Engineer: The target is a bacterial bifunctional deaminase-reductase C-terminal domain-containing protein from Actinomycetota.

Target sequence: MSTVASLVVGRDGSTSKGNSSNGVSSDADRTAFLMRRRKVDCILIGGNTARHEPYKQTPVPLVILSRSHINPVAGNDMSHLWNVSPAQALIKAKEQFGEKILVEAGTSIIIELIDQGLIDQLDLSVTSVTGGDHRVDWQELLKKFAHHTLTTVDDTDFYCATN

Starting minibinder: RPLEDLDLEQFIRFMRAARRIADRWRERHGDDPDADADAKGLRRQFRRLTERFGVDVDFQELLDLFREFRRTR

Co-folded model of the target and the binder:
């Protein structure tokens, strides 16, 4: 039973390019993304992610963390808009939807949850993209976990980090 | 076995092969305004692919995955 965070970055740590994470992704990463979503009971994202990324349909319930009362993906019948902390959202989502939670939130929420010890596994994709925005030191993120595995497909490195 | 039992590399290879089949089918039929897609032939090709990877996934599930993949661009 686990809480998994999923994050894609370019080689220089860019988390977005062209105002979305799609700009730093790769074909292999986008395909892996589909697989991860099918292994969980619930997906958790932030409001900014919901507004800028394609969540109109998901294979499982979607929880959106936002202070706004407006659901940016109201057409998704499985979406839920919650105004709670990321940590409280994990508790509530596990109670309502099941123990397997996928966090596809932005880097600030992911880092907060990692620092609180609430992420059991980080699935980090590192693509060949450079020159984007909102950089994160992804190597330091990996160091927060005791164990790492690496699988490379095409030009994308897939790290699985656990303790 | 279900599609989610594939490891990451196997899943990526499966999805690439599936997309290649769909793309070739569209290429052959996209210039004929009266052509009906031969869905039987397409389903047969997907069945062969699922057998090669040892997975149980139906045609509609594959179409749903392609739709989701396009939205993540």
């Amino acid at each position: 039973m686990s809480t998994v965070a999923s994050l894609v970055v370019g080689r220089d740590g860019s988390t977005s390019k062209g105002n979305s994470s799609n700009g730093v992704s790769s074909d292999a990463d986008r395909t892996a993304f589909l697989m991860r979503r099918r292994k969980v009971d619930c997906i958790l994202i932030g409001g900014n992610t919901a507004r800028h990324e394609p969540y109109k349909q998901t294979p499982v319930p979607l929880v959106i963390l936002s202070r706004s009362h407006i659901n940016p993906v109201a057409g998704n019948d499985m979406s839920h808009l919650w105004n709670v902390s990321p940590a409280q959202a994990l508790i509530k989502a596990k109670e309502q939807f099941g123990e397997k939670i996928l966090v596809e939130a932005g880097t600030s929420i992911i880092i907060e949850l990692i620092d609180q010890g609430l992420i059991d596994q980080l699935d980090l994709s590192v693509t060949s993209v450079t020159g984007g925005d909102h950089r994160v030191d992804w190597q330091e993120l990996l160091k927060k976990f005791a164990h790492h595995t690496l699988t490379t497909v095409d030009d994308t490195d897939f790290y699985c980090a656990t303790n | 076995r279900p599609l989610e039992d594939l490891d990451l590399e196997q899943f990526i290879r499966f999805m690439r092969a599936a997309r290649r089949i769909a793309d070739r089918w569209r290429e052959r039929h996209g210039d004929d305004p009266d052509a009906d897609a031969d869905a039987k032939g397409l389903r047969r090709q997907f069945r062969r692919l699922t057998e090669r990877f040892g997975v149980d996934v139906d045609f509609q599930e594959l179409l749903d995955l392609f739709r989701e993949f396009r939205r993540t661009r």

Analyst: All structures and binding effects here come from computation, not measurement.

Engineer: What does E68Q do in the binder's third helix?

Analyst: Predicted affinity is about the same, so the starting design remains the running best. Glutamine gives up a salt bridge to target R37 and most of the contact with L34, suggesting that neither is essential.

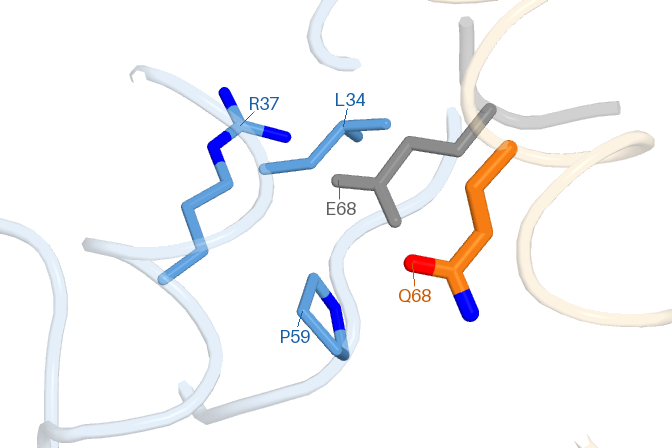
E68Q beside target L34, R37 and P59, with the old side chain gray, the new one orange and target residues blue. Dashes in these pictures mark polar contacts in a single prediction; the description keeps to bonds found in a majority of the models.

Engineer: What about F69Y/R71D, in the same helix?

Analyst: The modelled interface is no better or worse, and neither change is kept. Tyrosine's hydroxyl adds a hydrogen bond to target D27, but its ring leaves L34. Aspartate loses arginine's hydrogen bond to target Q57. Gains and losses may cancel.

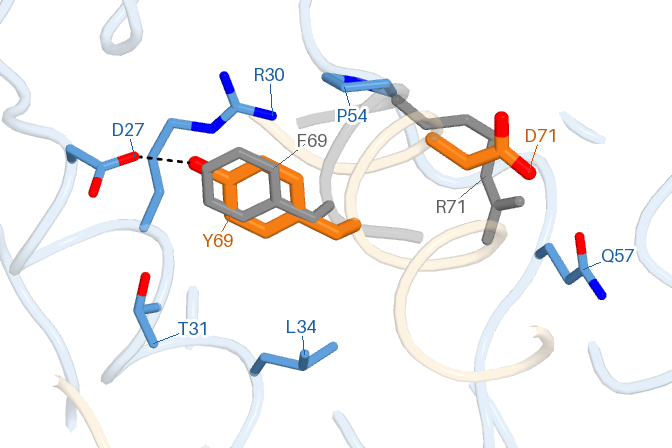
F69Y/R71D with target D27, R30, T31, L34, P54 and Q57.

Engineer: And L65Q in the third helix, with R73S at the C-terminus?

Analyst: Predicted binding holds level, so both are dropped. Glutamine only grazes target R38, where leucine rested, and serine loses a backbone hydrogen bond to target N22. Binder L3 and M15 pick up contacts with target R38 and L34, perhaps compensating.

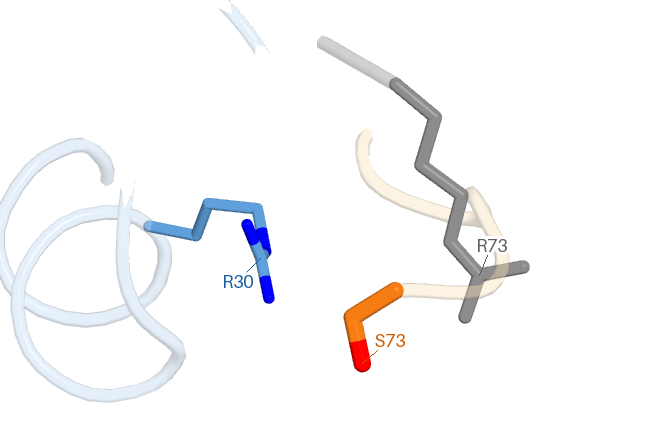
R73S near target R30, with the old binder laid onto the new pose.

Engineer: How does M15F fare in the first helix?

Analyst: It is predicted to improve binding and becomes the running best. Methionine lies against target T31, while phenylalanine reaches both T31 and L34. The broad, rigid ring probably covers this largely nonpolar part of the target helix more fully.

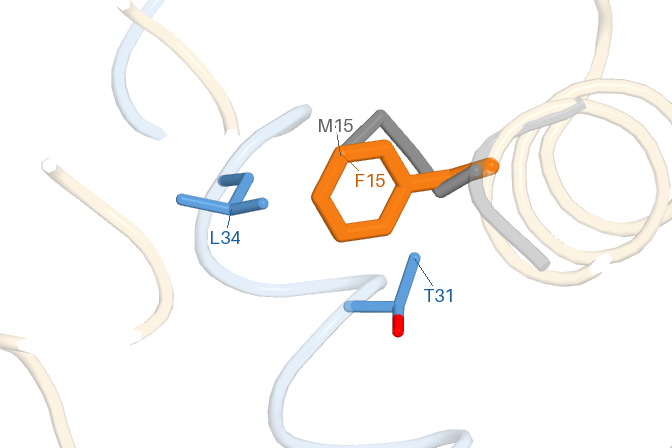
M15F with target T31 and L34.

Engineer: What follows from R67K in the third helix?

Analyst: No real shift in predicted affinity, and it is set aside. Arginine has no lasting contact with the target, and lysine keeps the charge while only brushing target Q57.

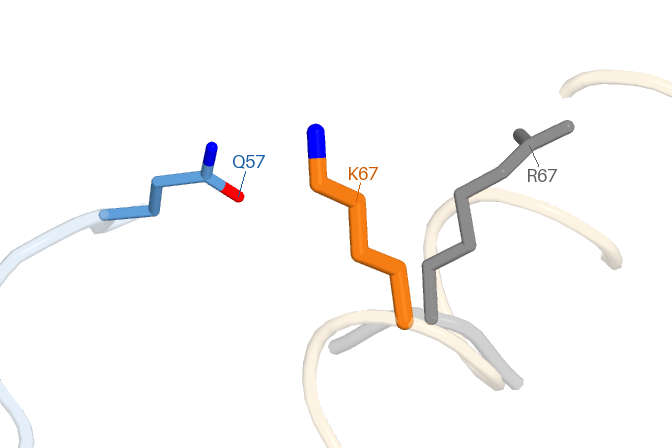
R67K near target Q57.

Engineer: What about R71E/T72M, at the end of that helix?

Analyst: The modelled interface improves, and both enter the running best. Threonine only skims the target here, whereas the longer, nonpolar methionine settles against its R30 and L34. Glutamate loses the hydrogen bond to target Q57 and sits loosely near K56, whose charge may suit it. The added packing is a plausible cause, but this step cannot separate the changes.

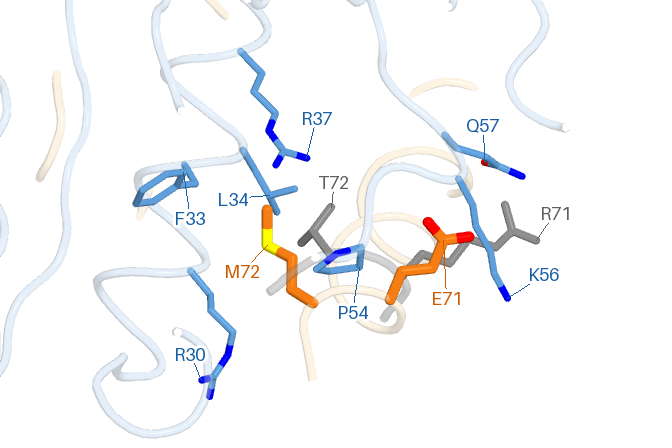
R71E/T72M with target R30, F33, L34, R37, P54, K56 and Q57.

Engineer: How does L6M/D64G/F69Y compare?

Analyst: Predicted binding is essentially unchanged, so none is retained. Binder position 6, in the opening loop, and position 64, in the third helix, make only glancing contacts before and after, with target M35 and R38 respectively. Tyrosine again hydrogen bonds to target D27, this time keeping contact with R30 and L34.

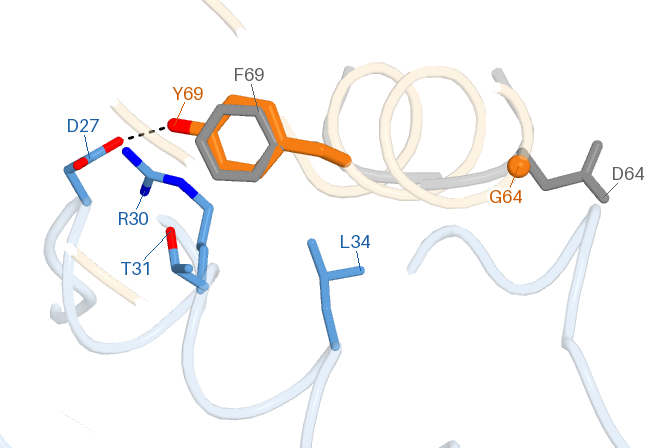
F69Y and D64G with target D27, R30, T31 and L34.

Engineer: And E4Q in the opening loop?

Analyst: It is expected neither to help nor to hurt, and the running best stands. Both side chains lie against target K39, so that contact does not seem to need a negative charge.

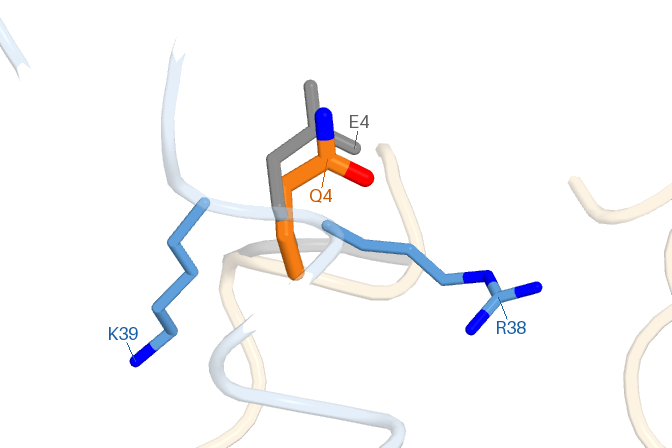
E4Q with target R38 and K39.

Engineer: What does F69Y do by itself?

Analyst: Predicted affinity stays put, and phenylalanine remains. Either ring contacts target R30 and L34, and tyrosine adds its hydrogen bond to D27. That bond may only repay the cost of taking these polar groups away from water.

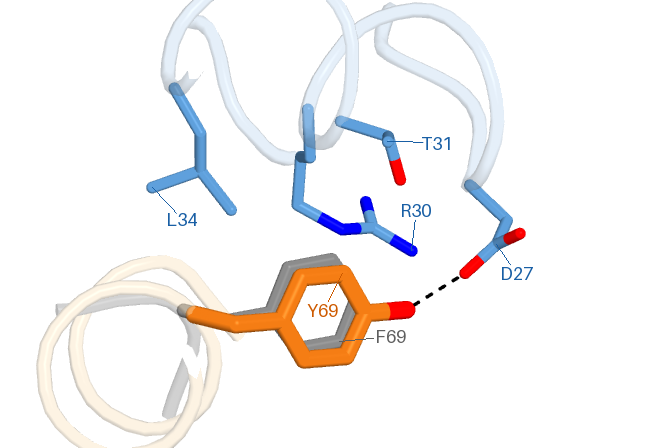
F69Y with target D27, R30, T31 and L34.

Engineer: What happens with E68R in the third helix?

Analyst: It is predicted to impair binding and is discarded. In the running best, glutamate touches target L34 and forms salt bridges with R37 and R38. Arginine abandons these and lies against target P59. Since neutral glutamine is tolerated in the starting design, the likely problem is placing a long, positive side chain beside the target's arginines.

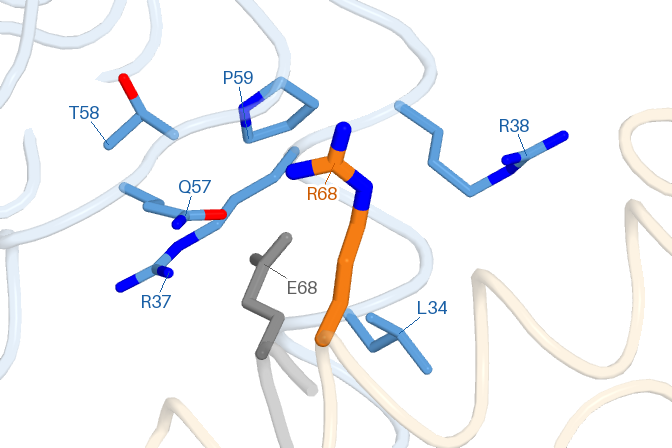
E68R with target L34, R37, R38, Q57, T58 and P59.

Engineer: What about R19W in the first helix, with L65M/R67K in the third?

Analyst: That is a predicted gain, and all three join the running best. Tryptophan loses arginine's salt bridge to target D27 and finds no stable partner. Methionine keeps leucine's contact with target R38 but not L34, and lysine touches target Q57 as arginine now does. Elsewhere, binder F69 reaches target D27, binder E61 pairs with target R38, and binder M72 forms a backbone hydrogen bond to target R30. The changed residues' own contacts do not explain the gain, and none can be credited alone.

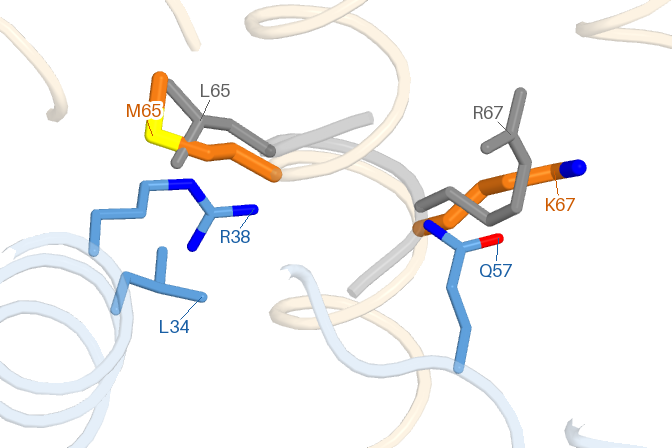
L65M and R67K with target L34, R38 and Q57.

Engineer: How about R16Y/E61Q, in the first and third helices respectively?

Analyst: The modelled interface comes out about even, so both are left behind. Tyrosine replaces a salt bridge to target D154 with hydrogen bonds to D154 and the A28 backbone, and leans on D27. Glutamine loses the salt bridge to target R38. The new contacts may offset the lost charge pairs.

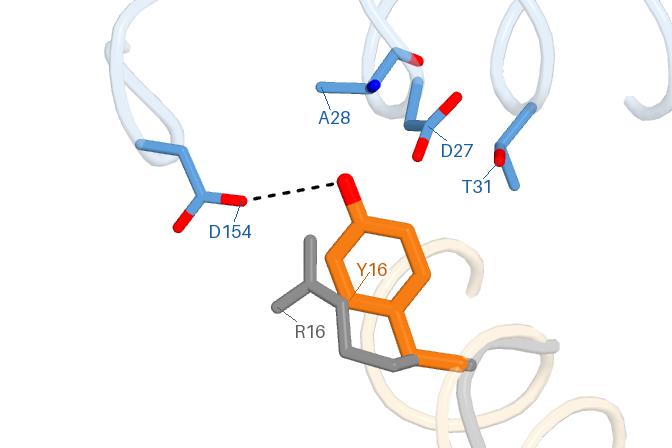
R16Y with target D27, A28, T31 and D154.

Engineer: And W19K/F69Y/R73Q?

Analyst: There is no clear predicted gain or loss, and the running best is unchanged. Lysine, like tryptophan, has no firm hold on the target. Tyrosine bonds to target D27 but leaves R30. At the C-terminus, glutamine removes both a salt bridge to target D27 and a close approach to the like-charged R30, which could balance out.

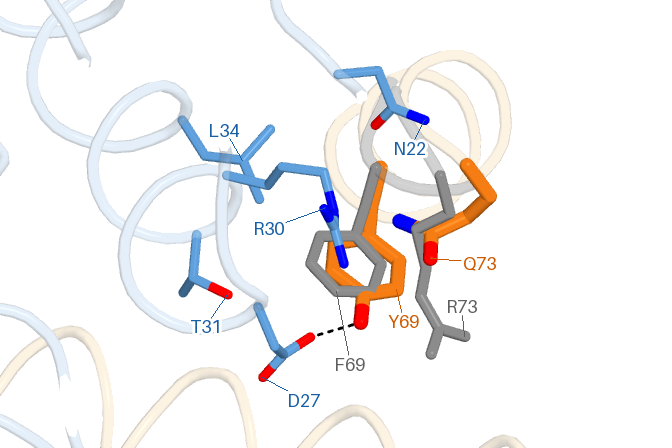
F69Y and R73Q with target N22, D27, R30, T31 and L34.

Engineer: What comes of E4Q/R24A/D58S?

Analyst: Predicted affinity hardly moves, and none carries forward. Glutamine preserves the contact with target K39. Binder position 24, in the first helix, and position 58, in a loop, do not engage the target with either residue.

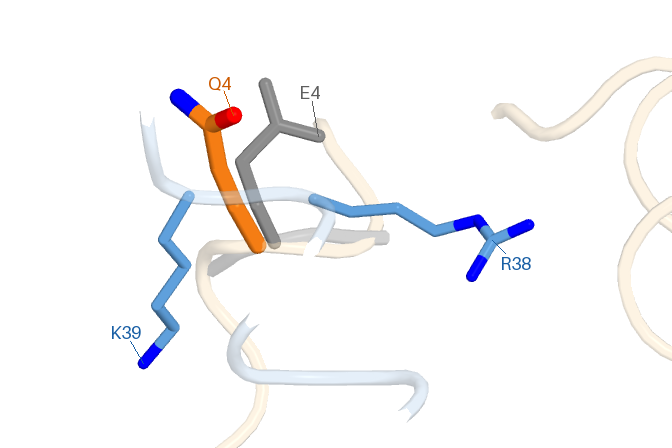
E4Q with target R38 and K39.

Engineer: What does L8A do in the first helix?

Analyst: Predicted affinity is far lower, so leucine stays. It nestles against target A32 on a helix and F158 on a strand, whereas alanine reaches neither and only grazes M35. The lone methyl group probably leaves a hydrophobic recess unfilled. Binder E68 and F69 also lose contacts, suggesting effects across the interface.

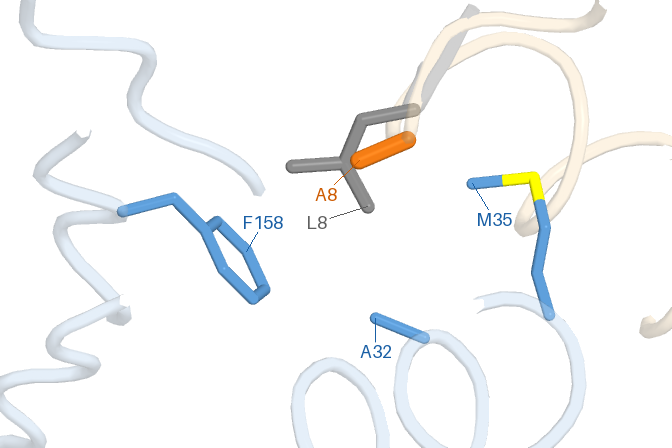
L8A with target A32, M35 and F158.

Engineer: And E4N/R73M, near the binder's two ends?

Analyst: Predicted binding is much the same, and neither is adopted. Asparagine keeps the contact with target K39 and adds a hydrogen bond to the R38 backbone. Methionine gives up arginine's attraction to target D27 and its contact with the like-charged R30, making a backbone hydrogen bond to N22 instead.

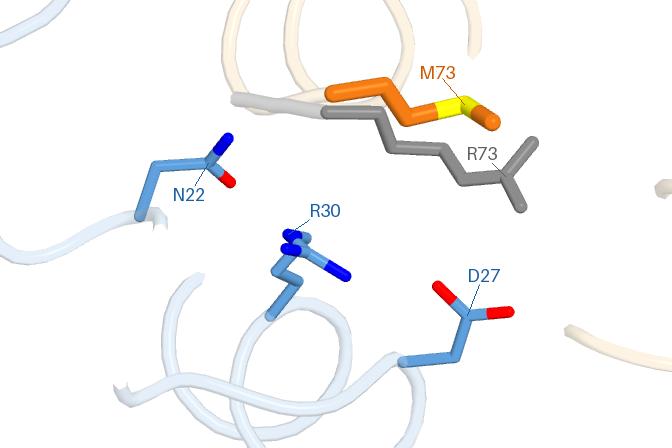
R73M with target N22, D27 and R30.

Engineer: Which design is best overall?

Analyst: The one carrying M15F/R19W/L65M/R67K/R71E/T72M. Its modelled interface is confident, and its predicted binding is far better than at the start.

Final sequence: RPLEDLDLEQFIRFFRAAWRIADRWRERHGDDPDADADAKGLRRQFRRLTERFGVDVDFQELLDMFKEFREMR

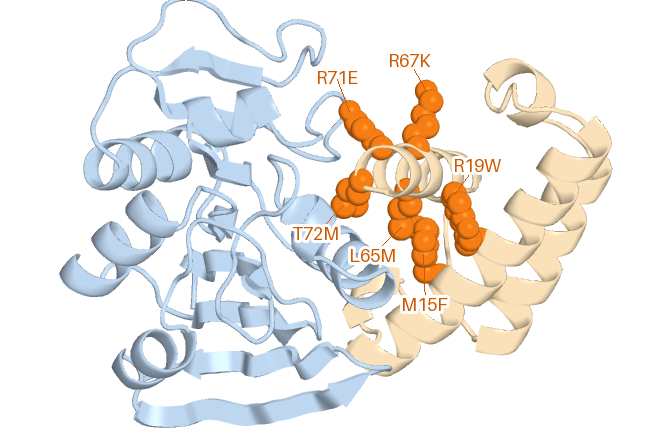
The whole final complex, with the target pale blue, the binder pale orange and side chains that differ from the start as orange spheres.

Engineer: What does this target want from a binder?

Analyst: The predictions favor nonpolar coverage of the target helix running through T31, A32, L34 and M35, and of neighboring F158. Binder position 8 needs a substantial hydrophobic side chain such as leucine, and position 15 does better with phenylalanine than methionine. Binder F11 and I12 extend that surface, though neither is varied. Against target R30 and L34, either phenylalanine or tyrosine serves at binder position 69. Methionine at 72 also fits there, although its predicted gain is shared with R71E.

Around this core, binder R16 pairs with target D154, and binder E61 and E68 with target R38, but neutral polar replacements are tolerated in the combinations tried. Binder positions 4 and 73 are permissive too, and an extra hydrogen bond does not guarantee a predicted gain. The modelled losses warn against shrinking binder position 8 to alanine or placing arginine at 68, beside the target's R37 and R38.